# Fitting a minibinder to the surface of SwrAA

This site on the swarming motility protein SwrAA, from Metabacillus fastidiosus, posed a problem of mixed chemistry. Leucines and aromatic rings lay among lysines, asparagines and other polar residues, so a binder had to cover greasy surface while leaving polar groups access to water or a partner. No experiments were involved: all structures and effects on binding were computed predictions.

Target sequence: MGFILKKASFLKKQIYRSLLTDLKNNIDVTTMPQIKADRLIDLFCTYLANYTDVKRVNDIDDHRIEGYLKYLTENHKRLGMNLKEIKISMQLLEEALEMKIDQSLVDFSLSNTSLWNKL

Starting minibinder, 92 residues: SLEEERVVREFVEELRRILSPGEFAVVERIAEDILRELRAAREAAEISLGLAFFLAKLHQHLTKVAARSGGEKRERIRRVQRKMEEFVEENL

Co-folded model of the target and the binder:
Amino acid sequence: MGFILKKASFLKKQIYRSLLTDLKNNIDVTTMPQIKADRLIDLFCTYLANYTDVKRVNDIDDHRIEGYLKYLTENHKRLGMNLKEIKISMQLLEEALEMKIDQSLVDFSLSNTSLWNKL
Amino acid sequence: SLEEERVVREFVEELRRILSPGEFAVVERIAEDILRELRAAREAAEISLGLAFFLAKLHQHLTKVAARSGGEKRERIRRVQRKMEEFVEENL
Repeated sequence: MGFILKKASFLKKQIYRSLLTDLKNNIDVTTMPQIKADRLIDLFCTYLANYTDVKRVNDIDDHRIEGYLKYLTENHKRLGMNLKEIKISMQLLEEALEMKIDQSLVDFSLSNTSLWNKL
Repeated sequence: SLEEERVVREFVEELRRILSPGEFAVVERIAEDILRELRAAREAAEISLGLAFFLAKLHQHLTKVAARSGGEKRERIRRVQRKMEEFVEENL
């Protein structure tokens, strides 16, 4: 394990922790157990830190959220997630990010062809 | 799961009576792919992601067919699409 590899891992950990702290602070009211909400936000922060160039919450836009949706659907078996949990994960992000997310990313109605065409 | 396979077969059989042979061939291809996956997975009774993709693909095909159809055929297709929409809403 070289110095450069340890530095990169340290930076990813710091980004992860910063994102996690910021997003957890925004979740005051939820319709699910806190432990479940914590797990779903933890997964999102882990995804951002490992697979994106996001460093701060302000860097998160619909493009990064779309990437997360695809990541969840492509890896759902490995992650142990069904459709209901993926839907809940995406809807939780509107509260955590305190932003309105494009409905093509969070509305899983069958008639919403925008979402299903992306997947 | 066996429940999911039954749902797939029920929609396929209903559409067999509505669609032309060419239109139904698309349904058969979509159904074959998902039935193979469902038999391999043997998941619990909850709606799987595979079943959701099946219903989405079928719904989109039916939208195109309905646009080229008129009268009672279009209305029958829309009724099946509404059944699909309701099934997904109840199982999400």

In the starting model, a binder loop set Leu49 against the target's Thr73, His76 and Leu83. Binder helix 3 ran across the target's Leu110, Trp116 and Leu119, helix 4 also reached Leu110, and the binder's terminal Leu92 rested on the target's Leu83, Lys87 and Phe108. Each round was compared with the parent sequence, meaning the top design up to that point, and edits were carried forward only if they improved on it.

## The helical face and its edges

Round 1 changed binder glutamine 60 to threonine and methionine 84 to isoleucine, and the design ranked worse. Gln60, on helix 3, had hydrogen-bonded to the target's Asn117, while Met84, on helix 4, had grazed the target's Leu110. The variant could not be placed reliably, so its contacts were unknown. Both new side chains branch near the backbone, which may have suited the helices poorly, but neither edit could be blamed alone.

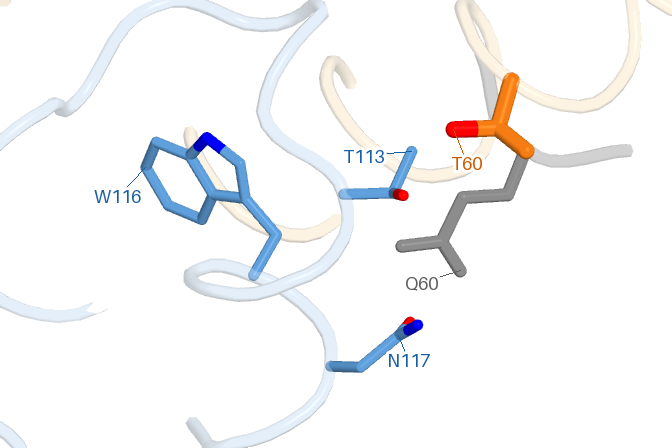
Binder glutamine 60 to threonine near target Thr113, Trp116 and Asn117, with the old side chain gray, the new one orange and target residues blue. Throughout, dashed lines are the polar contacts of just the one model drawn; only those that persist from model to model count as bonds in the text.

Round 2, phenylalanine 53 to tyrosine with glutamate 85 to tryptophan, was disfavored by the calculation. On helix 3, Phe53 had lain against the target's Trp116 and Leu119, and on helix 4, Glu85 had skimmed the target's Leu110 and Ser111. Again no trustworthy bound arrangement emerged. A hydroxyl in a greasy contact or a bulky ring at the rim could have been responsible.

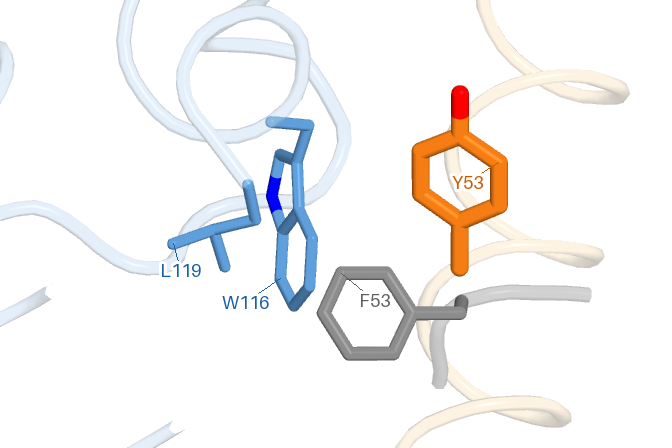
Binder phenylalanine 53 to tyrosine, with target Trp116 and Leu119.

In round 3, leucine 49 to phenylalanine and phenylalanine 53 to tryptophan left the ranking about the same. The loop's Phe49 kept the target's His76 and Leu83, trading Thr73 for Asn82 and Ile86. Trp53 held the target's Leu119 but lost Trp116, while the binder's Gln60 and Leu92 picked up contacts. Gains and losses may have cancelled.

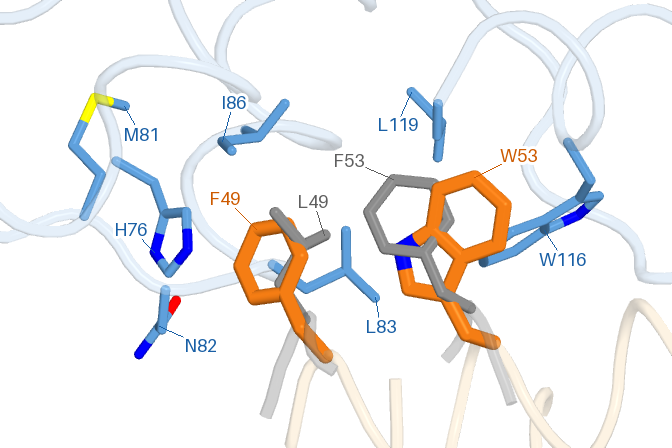
Binder leucine 49 to phenylalanine and phenylalanine 53 to tryptophan, with target His76, Leu83, Trp116 and Leu119.

Valine 88 to leucine, in round 4, made no appreciable difference to predicted binding. Either side chain reached from helix 4 to the target's Leu110, so the extra carbon found no new partner.

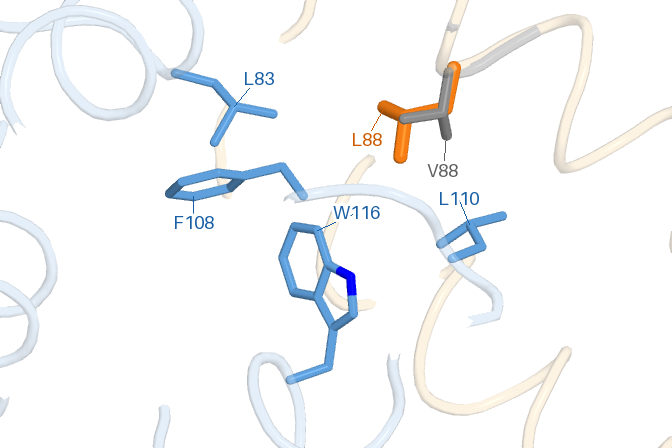
Binder valine 88 to leucine among target Leu83, Phe108, Leu110 and Trp116.

Round 5 combined histidine 59 to tyrosine with leucine 92 to methionine and ranked roughly level with the parent sequence. On helix 3, Tyr59 added the target's Ser111 to the existing Leu110 contact. At the tail, Met92 retained the target's Leu83 but gave up Lys87 and Phe108, apparently at little cost.

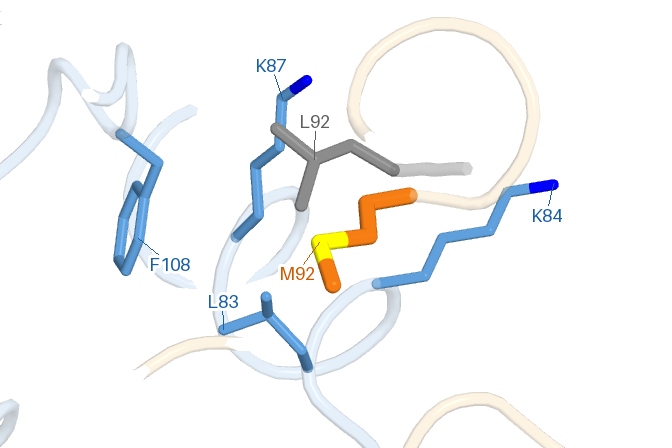
Binder leucine 92 to methionine, with target Leu83, Lys84, Lys87 and Phe108.

Round 6 tested histidine 59 to tyrosine alone, and the calculation was again indifferent. The larger ring spanned the target's Leu110 and Ser111. Binder Gln60 gained the target's Thr113, while binder Leu92 lost the target's Lys87. Touching more surface locally was not enough, and the starting design remained the parent sequence.

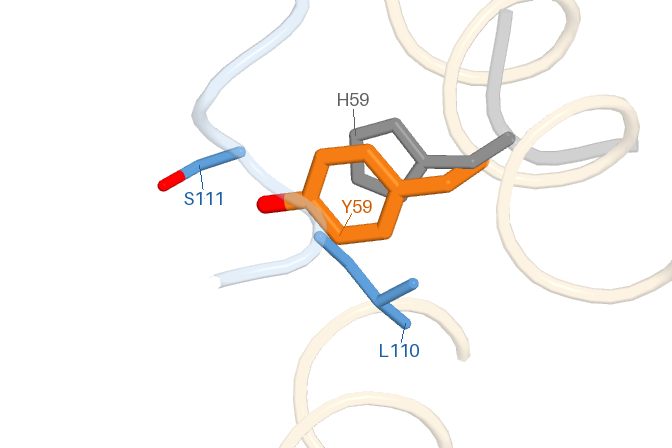
Binder histidine 59 to tyrosine beside target Leu110 and Ser111.

## Around the loop and the tail

In round 7, isoleucine 47 to proline was predicted to boost binding greatly. Ile47, in the loop before helix 3, had made no consistent contact, whereas Pro47 settled against the target's Gly80. Binder Leu49 gained the target's Asn82, and binder Met84 closed on the target's Leu110. The hydrogen bond from binder Glu46 to target Asn82 disappeared, as did the tail's contact with target Lys87. Proline restricts the backbone, so it plausibly held the loop in a shape that fitted the site. This edit entered the parent sequence.

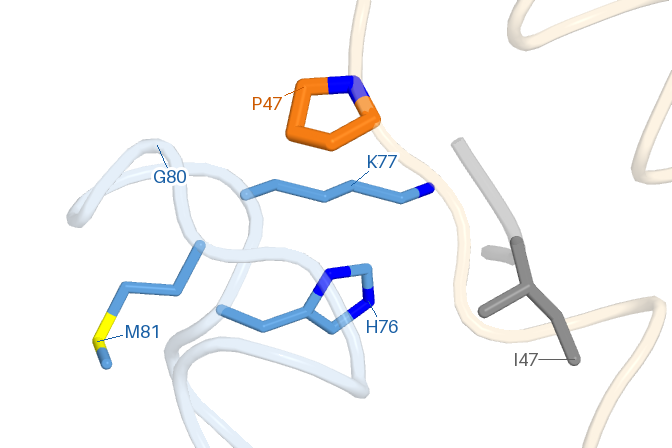
Binder isoleucine 47 to proline near target His76, Lys77, Gly80 and Met81, with the old binder laid onto the new pose.

Round 8 changed proline 47 to leucine, and the design ranked far worse. Leu47 left the target's Gly80 and only brushed Leu83. The contacts that binder Leu49 and Met84 had just gained vanished, and the Glu46 hydrogen bond returned. With both isoleucine and leucine well behind proline, backbone shape seemed to matter more here than greasiness.

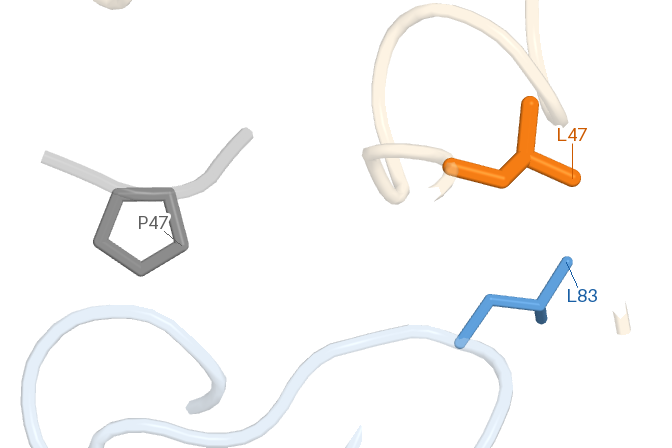
Binder proline 47 to leucine near target Leu83, with the old binder superimposed on the new pose.

Leucine 55 to methionine and leucine 92 to arginine made the round 9 design less likely to bind, by the model. Met55, on helix 3, still met the target's Leu110, but Arg92 hardly reached the target's Leu83, where leucine had rested. The packing gained in round 7 was also lost. A charged tail may have suited that nonpolar spot poorly, although the edits were not separated.

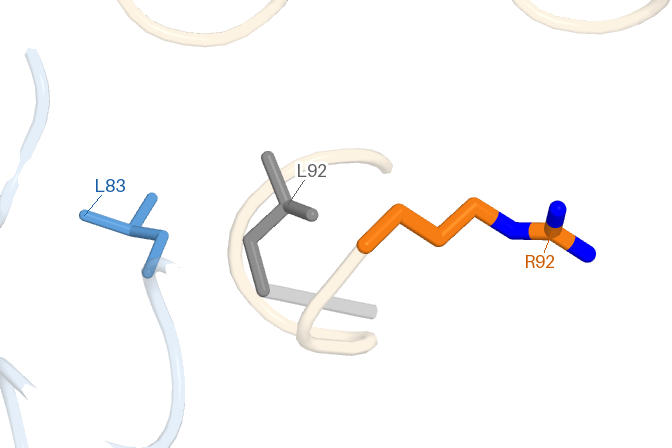
Binder leucine 92 to arginine beside target Leu83.

Round 10 paired proline 47 to aspartate with leucine 49 to methionine, which was predicted to diminish binding. Asp47 exchanged the target's Gly80 for glancing contact with His76 and Lys77. Met49 kept the target's His76, Leu83 and Ile86 but lost Thr73 and Asn82, and binder Phe53 came away from target Trp116. A looser loop was one possible explanation. A new salt bridge between binder Glu46 and target Lys77 did not compensate.

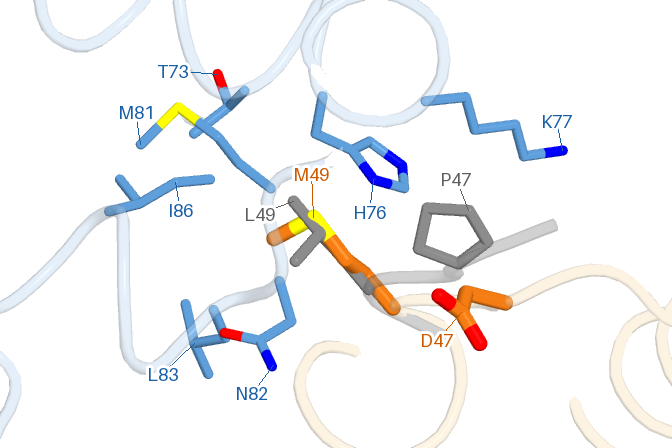
Binder proline 47 to aspartate and leucine 49 to methionine, with target Thr73, His76, Lys77, Asn82, Leu83 and Ile86.

In round 11, leucine 49 to histidine ranked worse. His49 touched the target's His76 and Leu83, but not Thr73, Asn82 or Ile86, and binder Pro47 slipped off target Gly80. The Glu46 salt bridge appeared here too. A flat, polar ring probably filled this partly hydrophobic patch less well than leucine had.

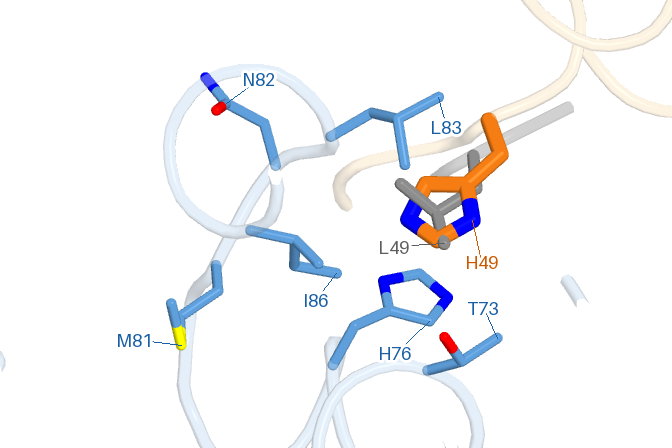
Binder leucine 49 to histidine among target Thr73, His76, Asn82, Leu83 and Ile86.

## Around the target's Leu110 and Trp116

Round 12 brought together histidine 59 to tyrosine and valine 88 to leucine, and the pair was favored by the calculation. Their target partners stayed the same: Leu110 and Ser111 for position 59, and Leu110 for position 88. Binder Glu46 gained its salt bridge to target Lys77, while Pro47 and Leu92 lost the target's Gly80 and Leu83, respectively.

These contacts did not clearly explain the gain. Each edit had been neutral in the starting design, so the larger side chains may have needed each other, or the proline-containing loop, to fit more snugly. Both were carried forward.

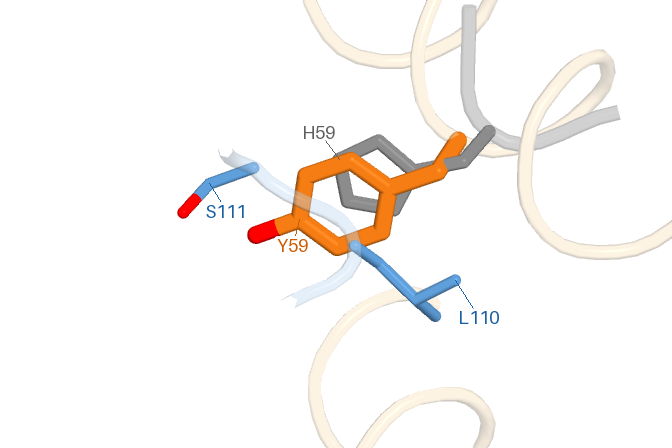
Binder histidine 59 to tyrosine, with target Leu110 and Ser111.

Round 13 changed glutamate 85 to aspartate, phenylalanine 87 to arginine and asparagine 91 to methionine, all on helix 4, and ranked better. The shorter Asp85 drew back from the target's Leu110, position 87 had no lasting contact before or after, and Met91 newly brushed the target's Leu83 and Lys84. Binder Leu92 regained target Leu83. Better seating of the tail or a more water-compatible helix surface might have helped, but no single edit could be credited. All three joined the parent sequence.

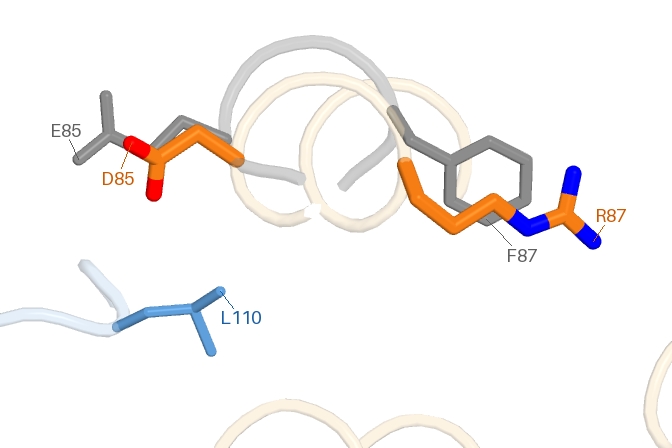
Binder glutamate 85 to aspartate and phenylalanine 87 to arginine, with target Leu110.

Alanine 56 to valine, in round 14, was disfavored by the calculation. Val56, on helix 3, still touched the target's Trp116, but its binder neighbors Ala52 and Phe53 no longer did, and Pro47 lost target His76. The added bulk probably propped the helix away from the tryptophan ring.

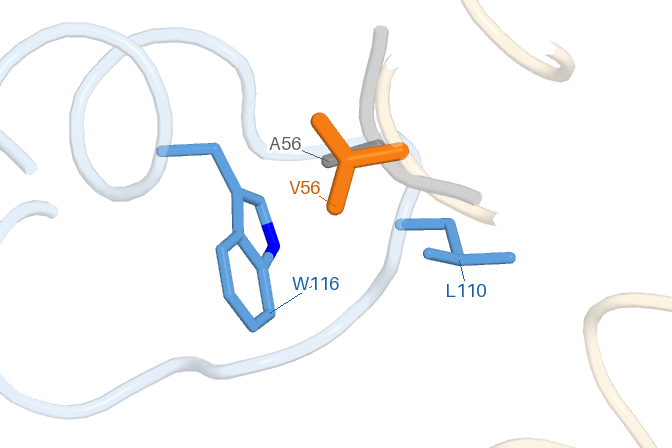
Binder alanine 56 to valine beside target Leu110 and Trp116.

Round 15 introduced leucine 55 to isoleucine, alanine 56 to proline and methionine 84 to leucine, leaving the design far less likely to bind, by the model. Ile55 stayed on the target's Leu110, Leu84 remained at its fringe, and Pro56 reached it as well as Trp116. Binder Ala52 and Phe53 again lost target Trp116, though Leu88 and Leu92 gained contacts. Proline lacks the backbone hydrogen bond donor that a helix needs, so distortion of helix 3 was a likely cause, albeit not an isolated one.

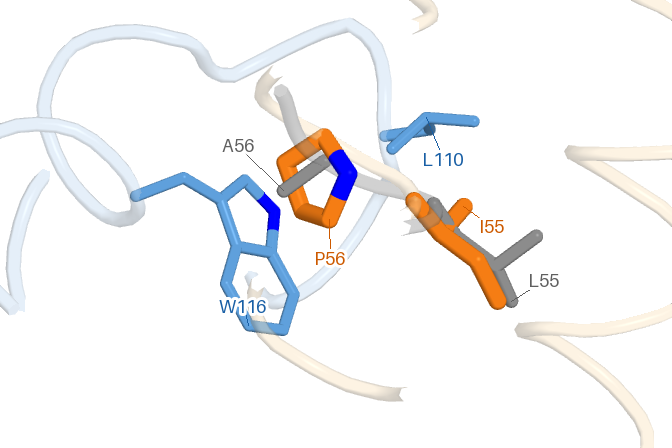
Binder alanine 56 to proline and leucine 55 to isoleucine, with target Leu110 and Trp116.

With glutamate 46 to glutamine and leucine 88 to histidine, round 16 ranked about the same. Gln46 still leaned on the target's Lys77 without the salt bridge, which binder Glu37 now supplied. His88 kept the target's Leu110, added Trp116 and hydrogen-bonded to the backbone of Phe108, while binder Pro47 lost target His76. These exchanges seemed to balance, and neither edit was kept.

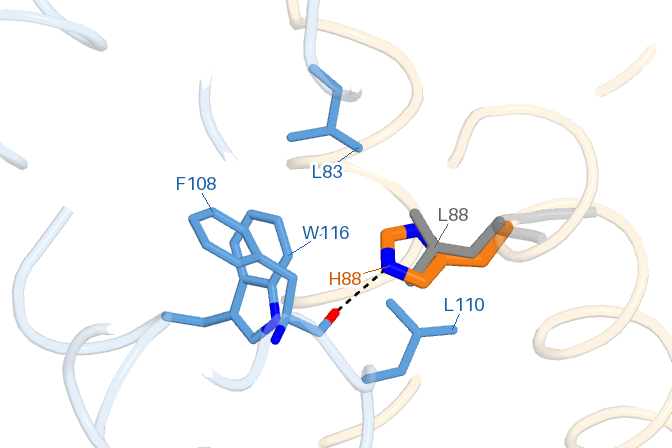
Binder leucine 88 to histidine among target Leu83, Phe108, Leu110 and Trp116.

## The whole interface

The best design came from round 13 and ranked far better than the start, with a confidently predicted interface. It carried Pro47, Tyr59, Asp85, Arg87, Leu88 and Met91.

Final sequence: SLEEERVVREFVEELRRILSPGEFAVVERIAEDILRELRAAREAAEPSLGLAFFLAKLYQHLTKVAARSGGEKRERIRRVQRKMDERLEEML

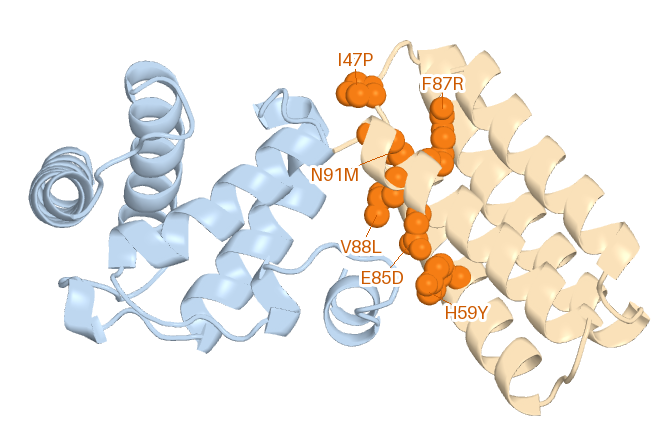
The final complex, with the target pale blue, the binder pale orange and side chains that differ from the start as orange spheres.

The predictions favored a binder loop with proline at 47, the clearest single gain, and a hydrophobic residue such as leucine at 49 against the target's Thr73, His76 and Leu83. Over the target's Trp116, the favored design kept small alanines at 52 and 56, with Phe53 extending to target Leu119. Around the target's Leu110, it used the nonpolar and aromatic surfaces of Leu55, Tyr59 and Leu88. Binder Gln60 and Leu92 covered the edges, while the salt bridge to target Lys77 appeared in better and worse designs alike.

The calculations argued against replacing the loop proline, putting histidine at 49 or enlarging Ala56. Less certainly, because other edits came with them, they also disfavored proline within helix 3 and arginine at the tail.